Editing an antibody Fv against an XRE-family transcriptional regulator

The starting design is an antibody Fv modelled against a Hyphomicrobiales transcriptional regulator with an XRE-family helix-turn-helix domain. All structures and outcomes here are computational predictions from a model, and none is measured in a laboratory.

Target: MKSLKDWREGKGWNTQRLAEELGLDERSGAGTVWRWETGRSRPDADVVAKIAEITGGAVTAHDMHLTRLAFLQVKSPSAGVAA

Starting design: VH: QVQLPESGPRLVKPSETLSLTCSVSGESINSGSEDWTWIRQHPGKGLEWIGNIAYDEDADYSPSLKTRLTISIDTSKNQFYLRLNSATAADTAVYYCARSKFRASDDGYEGPAMDVWGQGTTVTVSS VL: DIVMTQSPLSLPVTPGEPASISCRSSQSSLDSNANRMRDWYLQKPGQSPQLLIYLVKERFSGVPDRFSGSGSGTYFTLKISRVEAEDVGVYYCMQDGLFQITFGQGTKVEIK

Predicted complex (target, then binder):
């Protein structure tokens, strides 16, 4: 398993560079990447597909899913999901 | 430019709910680059972070307030809200809303910074 | 639980002279991603706070170059190379932890 953050850092890229490669808006793109990499937000299916393409398959939909799950577990380990 | 006026009742009775609205103008609140933040300042004291919320409802709350605190967001109205239940005189303060915008640097630091602040609104909790 | 401790809490200055404010965070709150953000805010008398320095050393737009930030680990410093009368107010350091934000107690800078 490889996280998007680890892949990006291995390329020597900052979050703004990955945002540019993903075609994200210059104003908000780096912050959006940061939220996806930390699992605070999950990307839509088309973004997940583009991440897999840009990373040559190194970061898959399953990897992005696991990043999101890990965040949710840390944020609410004992309370469970309120919604 | 971006402005963040705070609004809501200025007087709240003990045990009632303190409720405030931050109305965002000059940009859409529906963006992944920003967190929307509540801060307060007790009379003659320093700044105290209350909590923040993102467009997708991801929220963080101050541990000292968490049991009484709800922050919510309505992207269609371009507003976010503060509800603090069971108010006491200790909740008397100036309440600010702020925009936290994501920043990154070449040396690996990254995270939001509160680059736009509202003018603040004073809320008094008193009989 | 992050605790941010500023020193000094009161700083009378003479215009034209340098000033320095330090901020320390508790070591129990450190982690490589969430505890790297160190901001400095200024609240001038009667005003809302304003951002001066973000990400340890980056000056916010419009902030004069007499302000500089530095630090690493748990120790951070704001320096004013030549204090001006307009620099009076209360300075706050801030750290963004994983799920919480913490301000220092504030340093009141005033002309002596």

Numbering is sequential along each chain. The Fv sets acidic VH residues against basic target residues: Glu27 and Glu34 pair with Arg27, while Asp35, Asp56, Asp58 and Asp60 share Arg35, Arg40 and Lys75. VH Phe102, Glu110 and Pro112 surround target Trp34, and VL Phe99 rests on the helical surface around target Phe71.

1. VH F102S with VL L98A ranks far below the starting design. In CDR-H3, Phe102 covers target Thr15, Ala30, Gly31 and Trp34, while Leu98 in CDR-L3 hydrogen-bonds through its backbone to target Arg40. The candidate cannot be placed reliably. Lost nonpolar surface is a plausible cause, but either edit could be responsible.

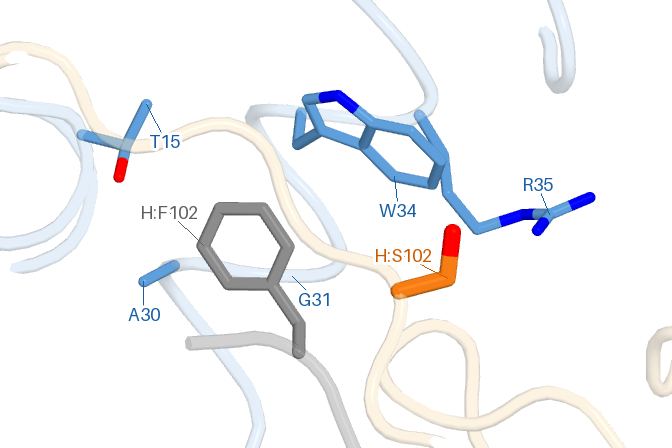
VH F102S, overlaid on the earlier pose, with the old side chain gray, the new one orange, and target Thr15, Ala30, Gly31 and Trp34 blue. Each close-up shows one of several predicted models, with close polar atoms joined by dashes; the text follows the consensus of the predictions, so the two can differ.

2. VH S33Y with VL F99E is predicted to be harmful. Tyr33 in CDR-H1 keeps contact with target Ser28 and adds Thr32. However, Phe99's packing against target Phe71, Val74 and Lys75 shrinks to a graze of Val74, suggesting that a carboxylate suits this greasy patch poorly. VH Asp56 and Asp58 also lose their salt bridges to target Arg35.

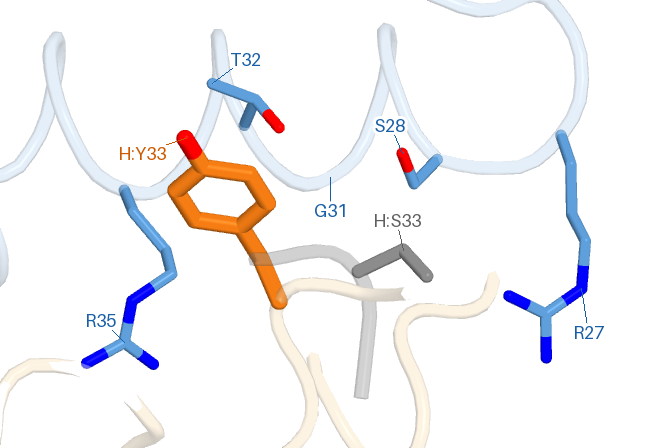
VH S33Y beside target Ser28 and Thr32.

3. VH G32T/Y55L is predicted to be neutral. In CDR-H1, Thr32 hydrogen-bonds to target Thr32, which glycine only skims. In CDR-H2, Leu55 gives up tyrosine's faint contacts with target Arg35 and Ser41. The changes may be minor or may cancel, and neither is kept.

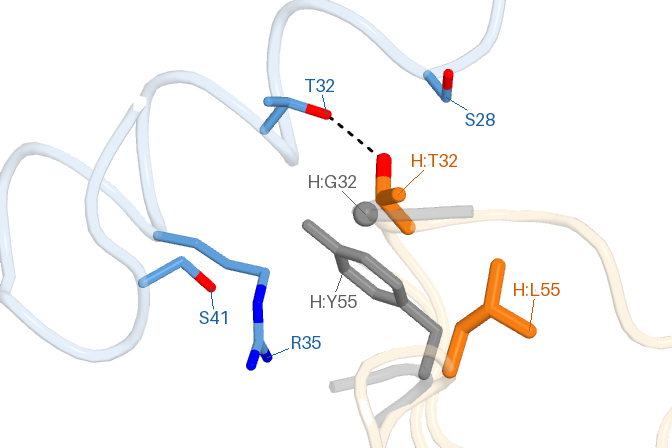
VH G32T/Y55L with target Thr32, Arg35 and Ser41.

4. VH S31N/G32Y ranks about level with the incumbent, which stays. In CDR-H1, Asn31 brushes target Arg27 and Ser28 much as serine does, while Tyr32 settles against target Thr32. That added packing may be offset by lost salt bridges, from VH Asp56 to target Arg35 and from VH Asp58 to target Arg40.

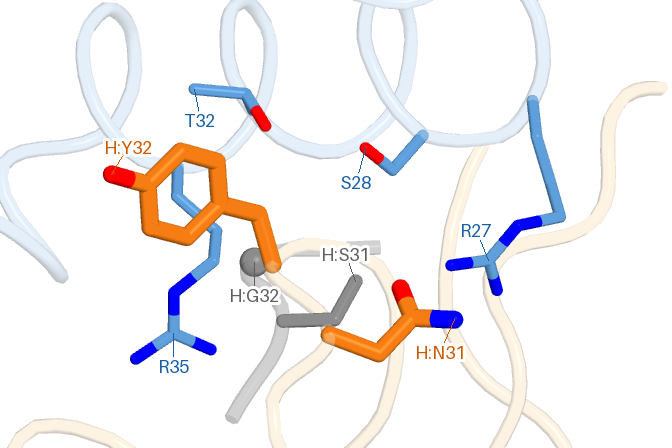
VH S31N/G32Y near target Arg27, Ser28 and Thr32.

5. VH G32E/D56W is less likely to bind, by the model. Tryptophan cannot reproduce the salt bridge from Asp56 in CDR-H2 to target Arg35, and glutamate adds bulk and charge where Gly32 makes little contact. Either might matter, but the new arrangement is too uncertain to say.

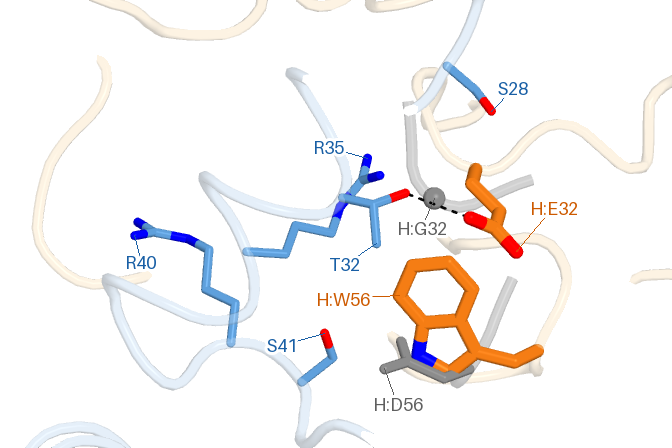
VH G32E/D56W with target Thr32, Arg35 and Ser41.

6. VH G32Y/F102M scores far below the incumbent, and no dependable binding geometry emerges. Tyr32 is tolerated alongside Asn31 in candidate 4, so suspicion falls on replacing the flat ring against target Trp34 with flexible methionine, at least in this combination.

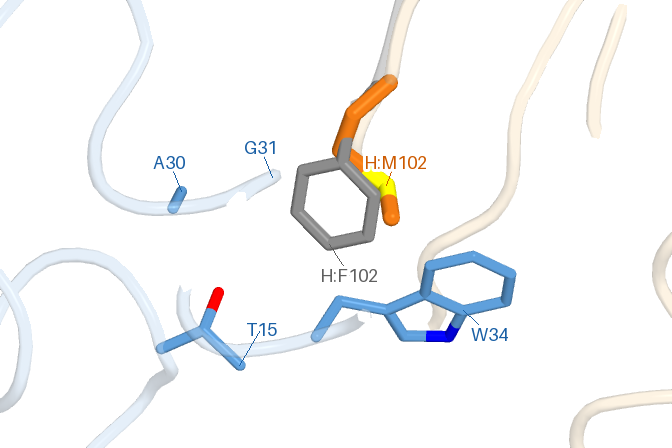
VH F102M beside target Thr15, Ala30, Gly31 and Trp34.

7. VH S33Y/D56T ranks lower. Tyr33 only grazes target Ser28, where serine packs, and uncharged Thr56 loses the salt bridge to target Arg35 and the hydrogen bond to Ser41. VH Glu27 and Asp58 also lose their arginine partners, so a weakened charge network is the likely explanation.

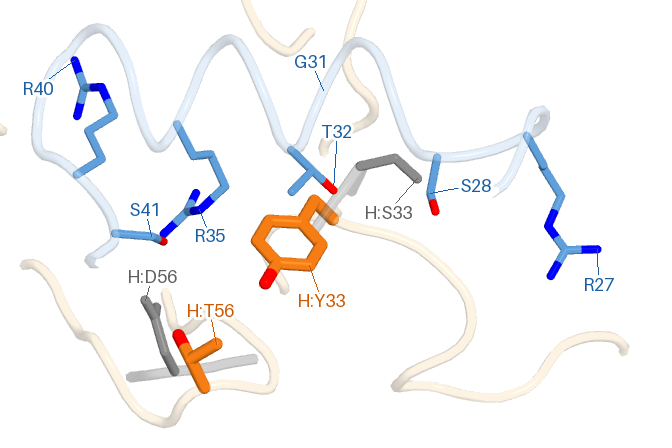
VH S33Y/D56T among target Arg27, Ser28, Arg35, Arg40 and Ser41.

8. VH G32A/P112F is predicted to be strongly beneficial and becomes the incumbent. Where glycine hardly engages, Ala32 nestles against target Gly31 and Thr32 and hydrogen-bonds through its backbone to Arg35. In CDR-H3, Phe112 keeps proline's contact with target Trp34, now with an aromatic ring. VH Ser33 trades packing on target Ser28 for hydrogen bonds to the backbone of Arg27 and Gly31, and the VH Ser28 backbone bonds to target Arg27. VH Asp56 loses its bonds to target Arg35 and Ser41. CDR-H1 seems better seated, though neither edit can be credited alone.

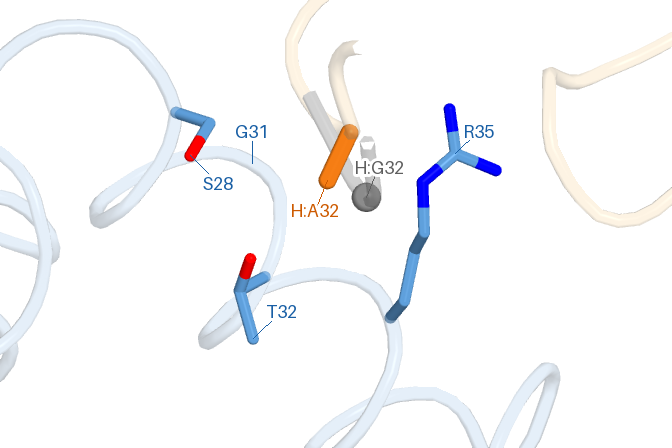
VH G32A against target Gly31, Thr32 and Arg35.

9. VH A32V/E34H ranks far below the new incumbent. Histidine removes the CDR-H1 carboxylate that pairs with target Arg27, and branched valine may crowd alanine's place against target Gly31 and Thr32. Both explanations are tentative, because the model cannot settle how this candidate sits.

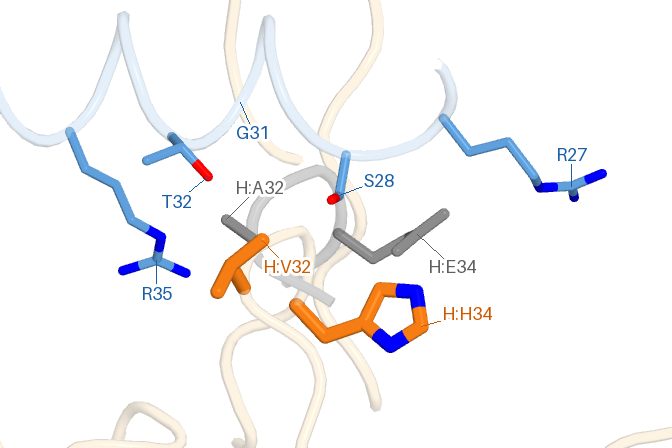
VH A32V/E34H with target Arg27, Gly31, Thr32 and Arg35.

10. VH F102Q with VL F99L is predicted to be harmless, but is not carried forward. Leu99 preserves the packing on target Phe71, Val74 and Lys75, so an aliphatic side chain appears sufficient there. Gln102 loses target Trp34 and only skirts Thr15 and Ala30. The ring at VH 102 therefore looks dispensable here, perhaps because VH Phe112 covers target Trp34 and VH Glu110 picks up target Thr15.

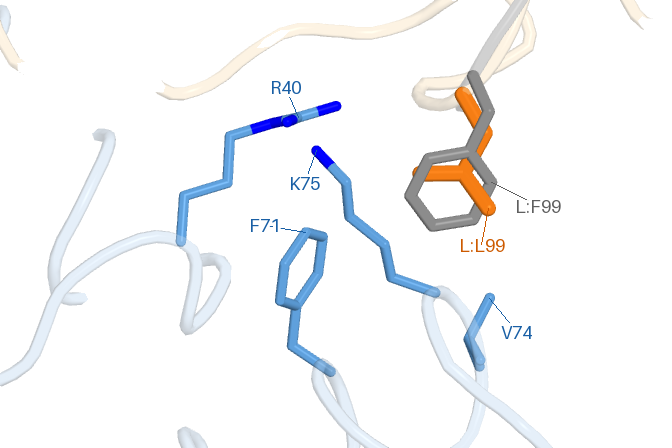
VL F99L beside target Phe71, Val74 and Lys75.

11. With VH S33R/F102G, the model finds binding far less likely and offers no trustworthy placement. Arginine replaces a small hydroxyl bonded to the target backbone at Arg27 and Gly31, bringing positive charge toward a basic surface. Glycine removes the side chain lying on target Thr15, Ala30 and Trp34. Both could contribute.

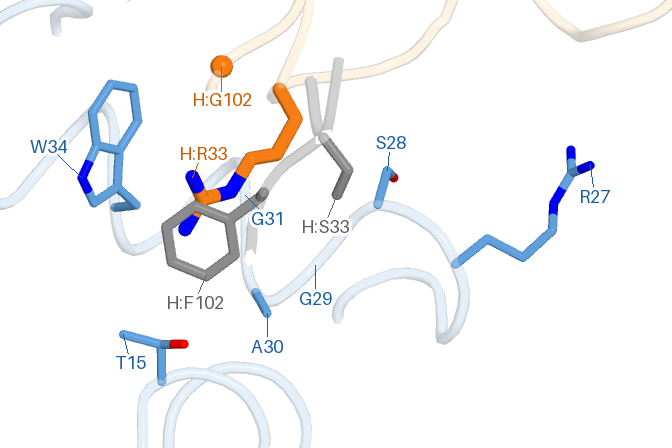
VH S33R/F102G with target Thr15, Arg27, Gly31 and Trp34.

12. VH S28T/N30D scores above the incumbent, and both CDR-H1 edits are kept. Thr28 retains serine's backbone hydrogen bond to target Arg27. Asn30 has no stable partner, whereas Asp30 forms a salt bridge with that same arginine. VH Ser31 also gains hydrogen bonds to target Ser28 and the Arg27 backbone. The new charge pair is the likelier cause, although it is not tested alone.

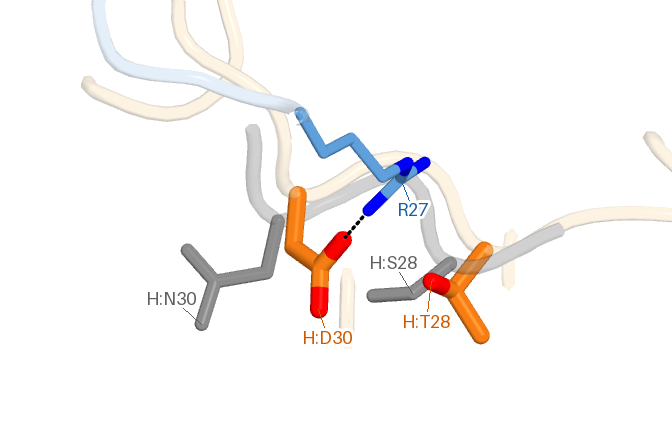
VH S28T/N30D around target Arg27.

13. VH F102L/A104H leaves the ranking essentially unchanged and is not adopted. Leu102 holds target Ala30 and Trp34 but lets go of Thr15. Further along CDR-H3, His104 reaches target Asn14, where alanine has no lasting contact. This part of the interface seems to accept alternative packing.

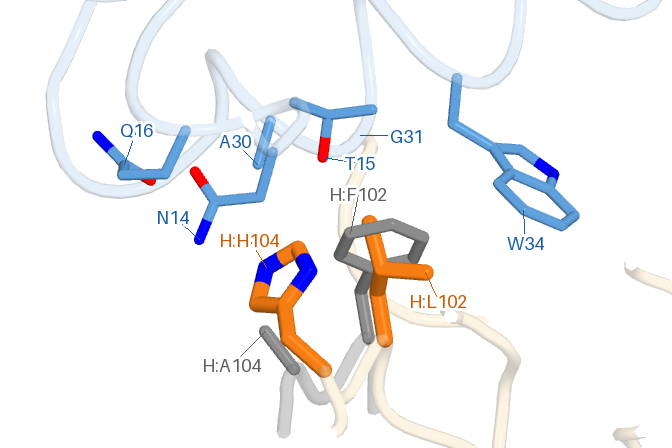
VH F102L/A104H near target Asn14, Thr15, Ala30 and Trp34.

14. VH S31K/S33R is predicted to be severely deleterious. Both serines' hydrogen bonds disappear, leaving Lys31 scarcely touching target Ser28 and Arg33 lying against target Arg27 and Ser28. VH Thr28, Asp30 and Glu34 also lose their bonds to target Arg27. Long cationic side chains probably disrupt the acidic setting around that arginine.

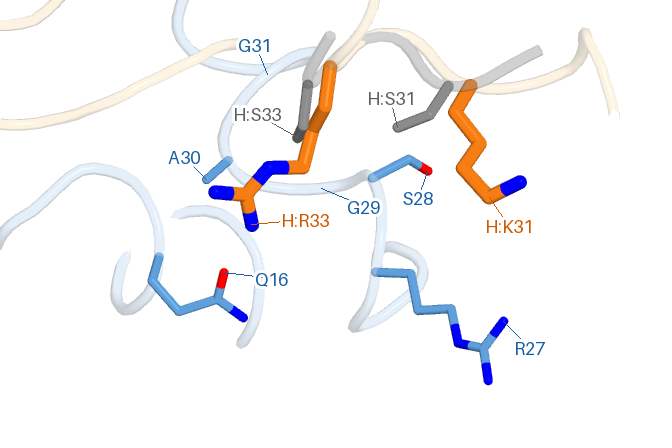
VH S31K/S33R beside target Arg27, Ser28 and Gly31.

15. VH E110S with VL F99Y scores below the incumbent. Glu110 in CDR-H3 forms a salt bridge with target Arg8 in the incumbent, whereas serine merely brushes target Thr15 and Trp34. Tyr99 keeps phenylalanine's contacts with target Phe71 and Val74. This points to the lost charge pair, though a cost from the tyrosine hydroxyl remains possible.

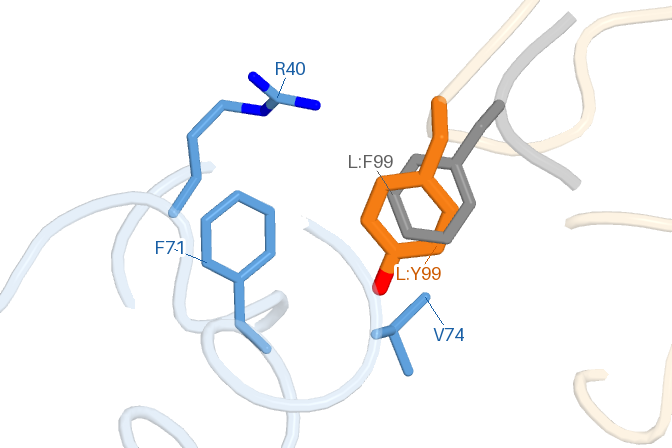
VL F99Y with target Arg40, Phe71 and Val74.

16. The model ranks VH A32L/S33H lower. Leu32 shifts alanine's packing from target Gly31 and Thr32 to Thr32 and Arg35, while His33 keeps serine's bonds to the target backbone and adds Ser28. These contacts alone do not explain the drop. The larger residues may displace their neighbours, since VH Thr28, Asp30 and Ser31 all lose bonds to target Arg27.

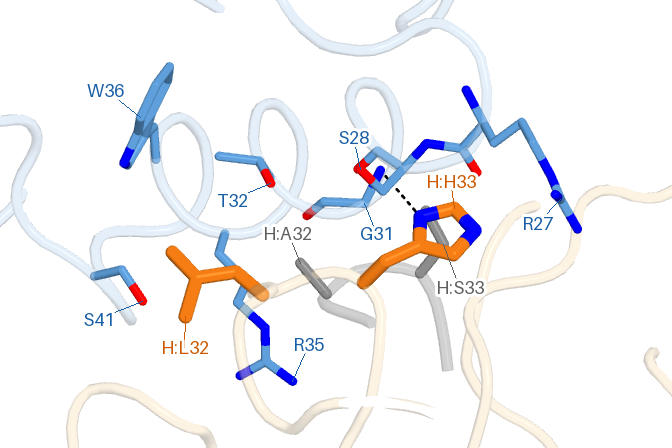
VH A32L/S33H among target Arg27, Ser28, Gly31, Thr32 and Arg35.

The best design overall is candidate 12, which carries VH S28T/N30D/G32A/P112F with an unchanged VL. It ranks far above the start, and its interface is confidently predicted.

Final design: VH: QVQLPESGPRLVKPSETLSLTCSVSGETIDSASEDWTWIRQHPGKGLEWIGNIAYDEDADYSPSLKTRLTISIDTSKNQFYLRLNSATAADTAVYYCARSKFRASDDGYEGFAMDVWGQGTTVTVSS VL: DIVMTQSPLSLPVTPGEPASISCRSSQSSLDSNANRMRDWYLQKPGQSPQLLIYLVKERFSGVPDRFSGSGSGTYFTLKISRVEAEDVGVYYCMQDGLFQITFGQGTKVEIK

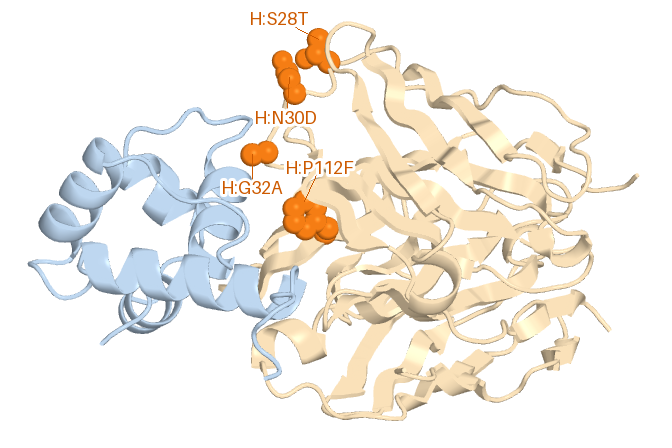
The final complex, with the target pale blue, the binder pale orange, and VH S28T/N30D/G32A/P112F as orange spheres.

Against this target, the predictions favor an acidic binder with a close-fitting CDR-H1. Keep carboxylates at VH 30 and 34 for target Arg27, at VH 35, 58 and 60 for the Arg35, Arg40 and Lys75 group, and at VH 110 for Arg8. Small residues at VH 31 to 33, here Ser, Ala and Ser, suit the target's surface from Arg27 to Thr32.

The favored packing puts VH Phe112 on target Trp34 and a hydrophobic residue, phenylalanine or leucine, at VL 99 against target Phe71 and Val74. Phenylalanine is a reasonable default at VH 102, although leucine and glutamine are tolerated in paired edits with Phe112 present.

The predictions disfavor positive charge near target Arg27, larger residues at VH 33, an acid at VL 99, and removal of salt-bridging carboxylates. Since every candidate changes two positions, these single-position preferences remain inferences.